# Variants of a helical minibinder against a putative pre-16S rRNA nuclease

Our starting design was a 93-residue minibinder that laid two helices against a putative bacterial pre-16S rRNA nuclease.

The target: MAKHDPLAPRNHDTYLGFDFGNKKIGVAVGQTTTGTANALSTLRSVNQAPDWTAIGRLIQEWQPAGLVVGISRQSDGQDNPITPRMLKFCRQLEGRFQLPVFQQDETLTTFEAKQMLYDDLRVSAGKLWEVQDRLAAQLILQTWLNTQ

The starting binder: SEREREIRTRIAQLRGLEAQYKANLRELFGQEAEFKAEIAAAVALGGAGAEREKRLRYHLSVVQKWIPIQQQFLRDAQRKIRDAERELREAQQ

The binder's first helix ran from the target's loop and strand at T34 to N38 across to a helical surface around L128 and L135. The second came back past target L117, L139 and Q142. All structures and outcomes here were computed rather than measured, with binding changes reflecting how a structure prediction model rated each variant's interface. Each round started from the baseline, the best design up to that point.

1. We began with Q70I, on the second helix, where the glutamine hydrogen-bonded to target Q138. The mutation was disfavored by the calculation. The binder could no longer be placed reliably, perhaps because isoleucine gave up that bond and offered little in return.

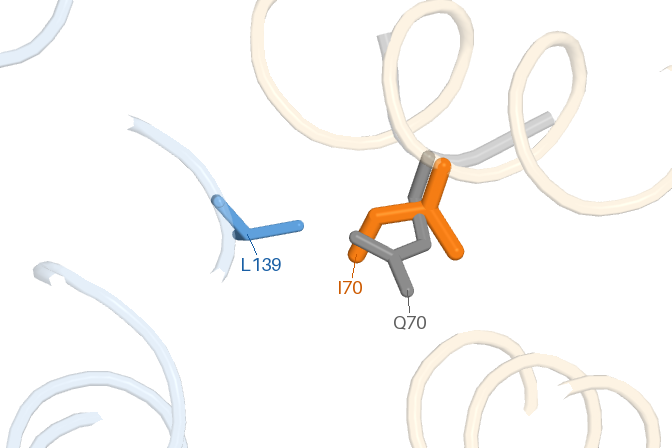
Q70I near target L139, with the old binder laid onto the new pose, the old side chain gray, the new one orange and the target blue. Throughout, dashed lines are the polar contacts of just the one model drawn; the text counts only contacts that most of the models share.

2. On the first helix, Y21H replaced a tyrosine that hydrogen-bonded to the backbone of target A37 and rested against N38. It underperformed in silico. No dependable pose emerged, and the shorter histidine may have been unable to reach that backbone.

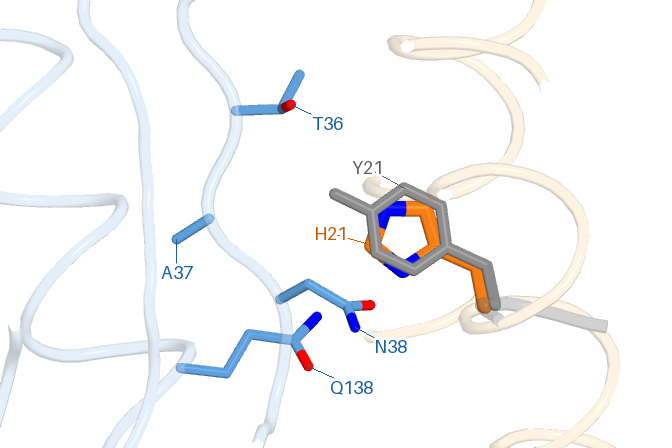
Y21H with target T36, A37, N38 and Q138.

3. Next door, Q20N shortened an amide side chain that lay against target N38. This was computed to be favorable, and it became the baseline. The asparagine touched the same residue, so the contacts left the gain unexplained.

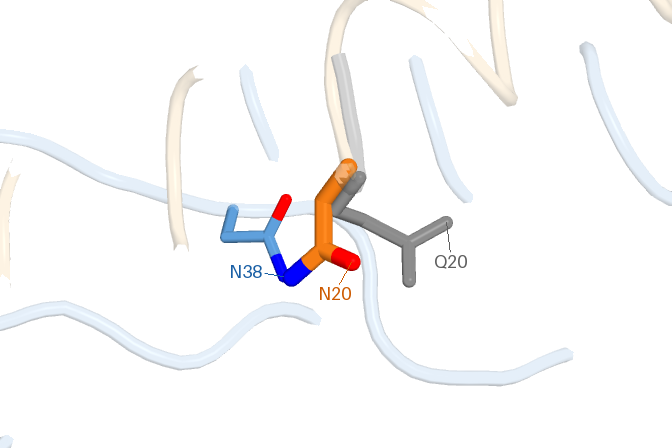
Q20N beside target N38.

4. Q70F put an aromatic ring in place of the glutamine bonded to target Q138. The prediction was essentially unchanged, and glutamine stayed. The ring met target L135, and binder Y21 gained a hydrogen bond to target Q142, though some other contacts lapsed. Phenylalanine may have repaid the lost bond through packing that the smaller, branched isoleucine could not supply.

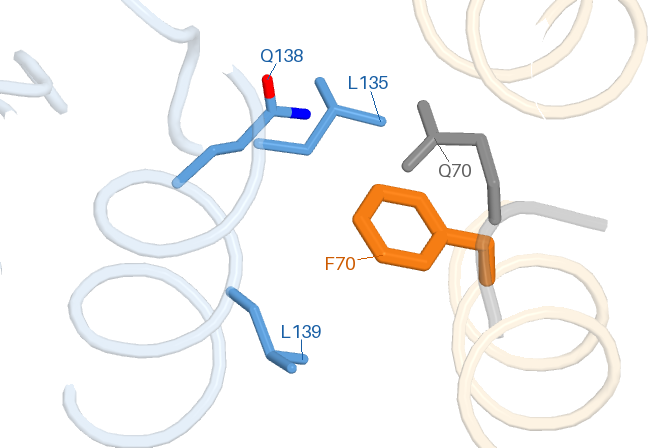
Q70F among target L135, Q138 and L139.

5. Further along the first helix came Q31L. This glutamine touched target L128 and hydrogen-bonded to its backbone and to Q132. The variant outperformed the baseline in silico and took its place. Leucine settled against target K127 and L128, while binder F35 and E38 reached target S124 and binder R55 lost its salt bridge to target D120. Nonpolar packing apparently suited this patch better than the hydrogen bonds had.

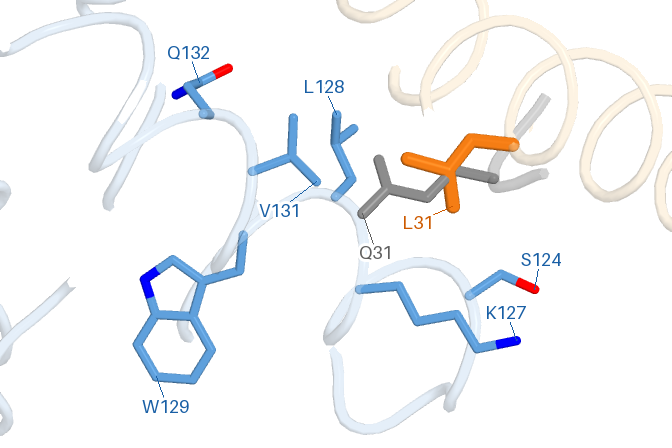
Q31L with target S124, K127, L128, W129, V131 and Q132.

6. L31D then exchanged that leucine, lying on target K127 and L128, for aspartate. The calculation strongly disfavored it, and gave no trustworthy pose. Even with a lysine nearby, a short charged group was probably costly to bury against target L128, where neutral glutamine had been tolerated and leucine preferred.

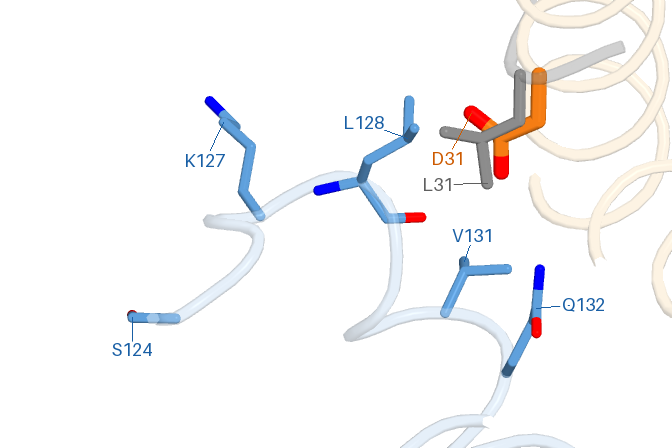
L31D with target S124, K127, L128, V131 and Q132.

7. One helical turn along, F35L replaced a ring that touched target S124 and L128. The mutation was expected to hurt binding and was dropped. Leucine made no lasting contact, and the salt bridge from binder E34 to target K127 disappeared, as did the packing of binder Y58. The cost may have come from those wider shifts as much as from the missing ring.

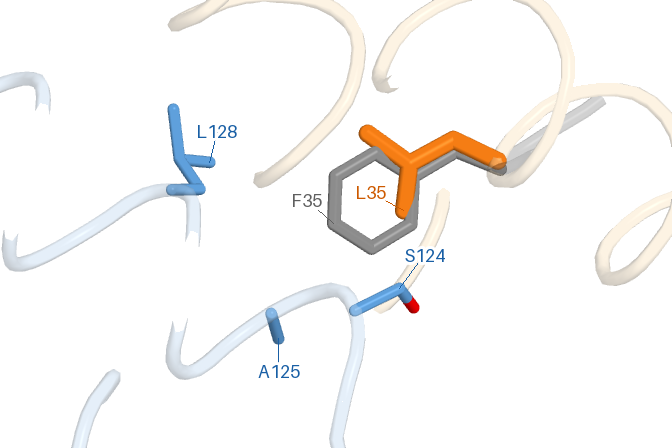
F35L facing target S124, A125 and L128.

8. Back on the second helix, I69N put a polar amide where isoleucine leaned on target L139. It was computed to be unfavorable. Asparagine only grazed that leucine, and was plausibly a poor match for such a nonpolar neighbor.

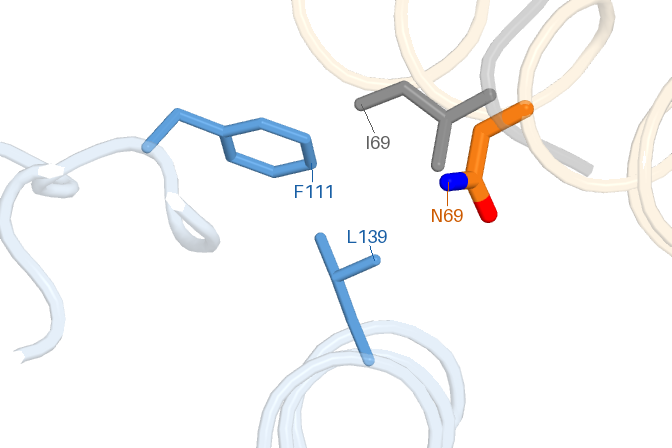
I69N near target F111 and L139.

9. R52E reversed a charge on the second helix, where the arginine sat against target R122, positive beside positive. The calculation favored this mutation, and it was carried forward. Glutamate formed a salt bridge with R122, so the likely reason was that repulsion had become attraction. Binder L31 also reached target V131, although binder I69 slipped off target L139.

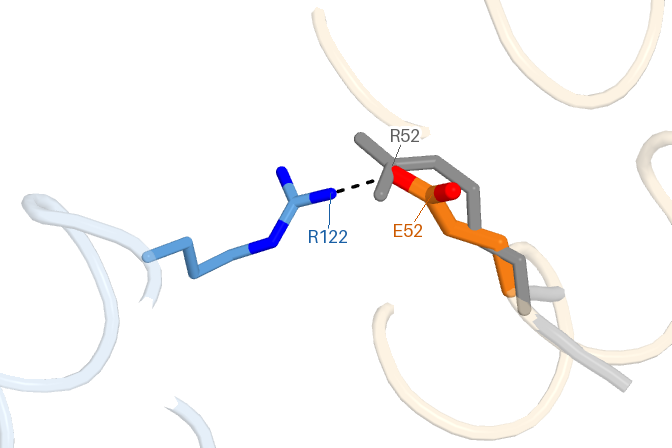
R52E opposite target R122.

10. At the other end of the interface, L17S shrank a first-helix leucine that covered target T34, T36 and N38. It was expected to help binding, and it joined the baseline. Serine hydrogen-bonded to T36 and N38, and binder N20 gained a bond to the backbone of target A39. A small hydroxyl group seemed to fit this polar strand better than hydrocarbon bulk.

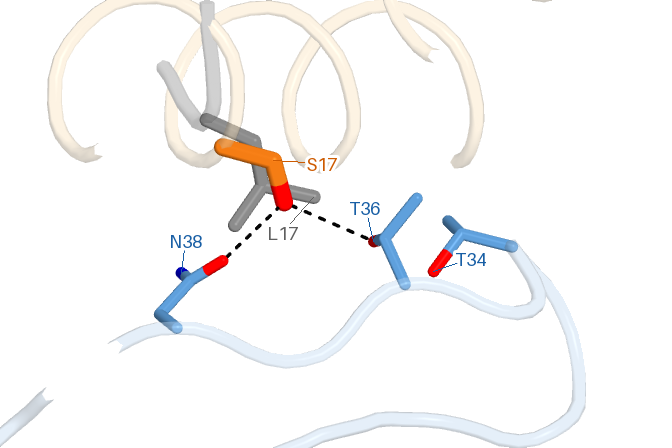
L17S with target T34, T36 and N38.

11. K65H changed a second-helix lysine that only brushed target T110. The computed result was about level, so lysine remained. Histidine lay against target F111, but binder H59 lost its hydrogen bond to target D120, and such gains and losses may have canceled.

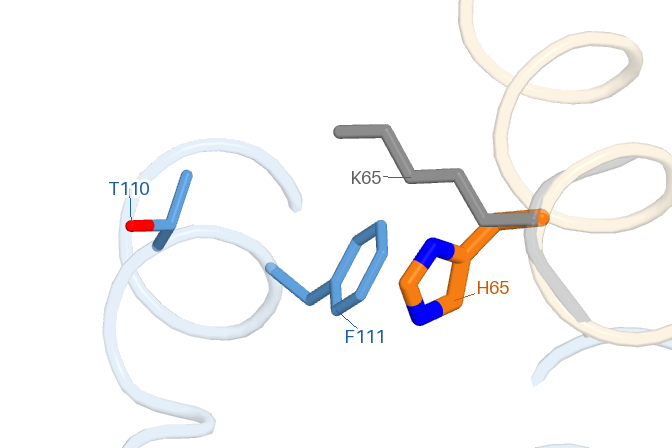
K65H near target T110 and F111.

12. W66V cut down a second-helix tryptophan that spanned target F111, Q132, L135, A136 and L139. In silico it made little difference, and the baseline stood. Valine kept only the F111 contact. Binder N24 and L28 picked up target Q138 and V131 respectively, which may have compensated, though the contacts did not fully explain the tolerance.

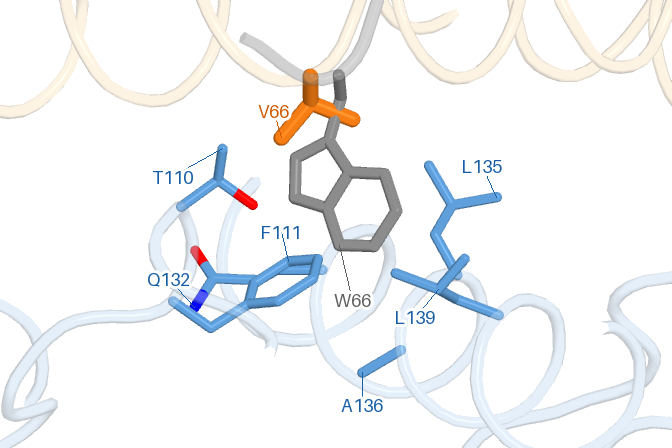
W66V with target T110, F111, Q132, L135, A136 and L139.

13. F35S revisited the phenylalanine resting on target S124 and L128. The calculation was indifferent, and the ring was retained. Serine held no stable contact, and the salt bridges from binder E34 and E52 were lost, while binder N24 bonded to target Q138. Why was serine tolerated when leucine was not? The baseline had changed since round 7, but the contacts gave no clear answer.

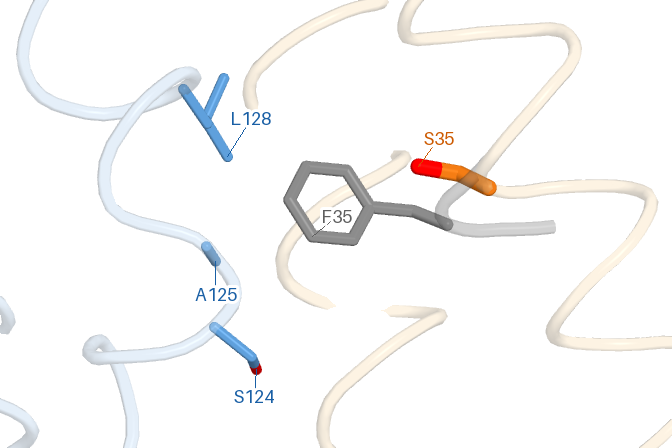
F35S facing target S124, A125 and L128.

14. Y58S removed a second-helix ring that lay across target A113 and M116. Predicted binding stayed about the same, and the mutation was not adopted. Serine still touched M116, and binder H59 joined it there, perhaps covering for the tyrosine.

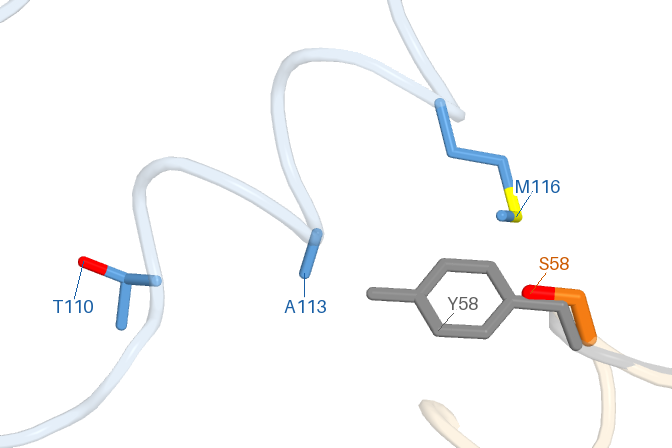
Y58S with target T110, A113 and M116.

15. K65A trimmed the lysine that skimmed target T110 to a methyl group. This was computed to be neutral, leaving the baseline in place. Alanine scarcely reached target F111. With lysine, histidine and alanine all faring alike, the position probably contributed little.

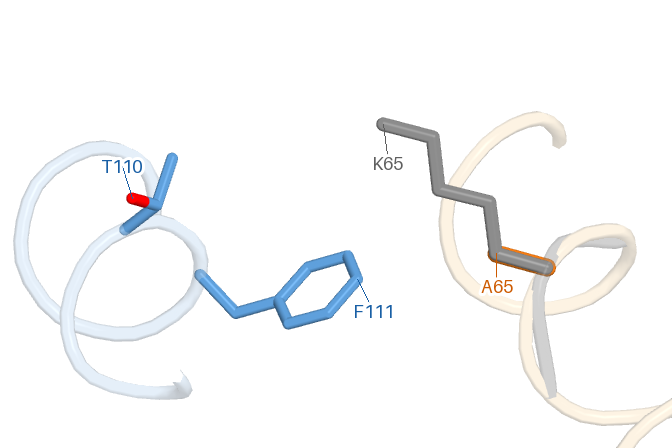
K65A near target T110 and F111.

The best design of the series was therefore the one from round 10, carrying L17S, Q20N, Q31L and R52E. It far outperformed the start in silico, and its interface was predicted with confidence.

Its sequence: SEREREIRTRIAQLRGSEANYKANLRELFGLEAEFKAEIAAAVALGGAGAEEEKRLRYHLSVVQKWIPIQQQFLRDAQRKIRDAERELREAQQ

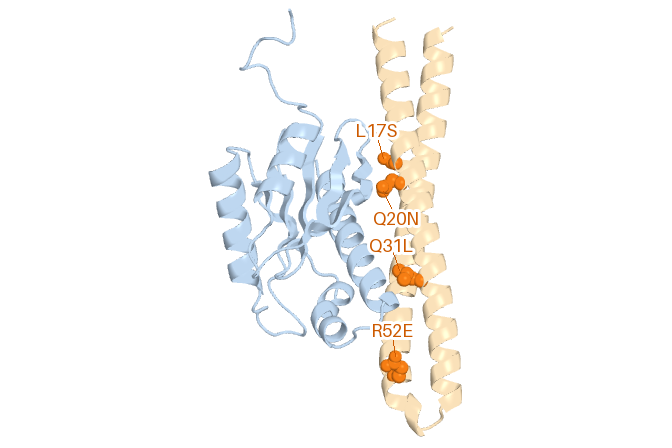
The whole final complex, with the target pale blue, the binder pale orange and the side chains that differ from the start as orange spheres.

So what did this target want from a binder? Along its strand from T36 to A39, the predictions favored small hydrogen-bonding side chains, serine at binder position 17 and asparagine at 20, beside the longer reach of tyrosine at 21. Against target L128 they favored nonpolar leucine at position 31, and opposite target R122, a negative charge at 52. Near target L135 to L139, they preferred isoleucine to asparagine at binder position 69, and accepted either glutamine or phenylalanine at 70.

The predictions argued most strongly against aspartate at binder position 31, and also against histidine at 21, isoleucine at 70 and leucine at 35, where phenylalanine or serine would do. Positions 58, 65 and 66 each tolerated a smaller residue when changed singly, so even a side chain with broad contacts was not necessarily one on which predicted binding depended.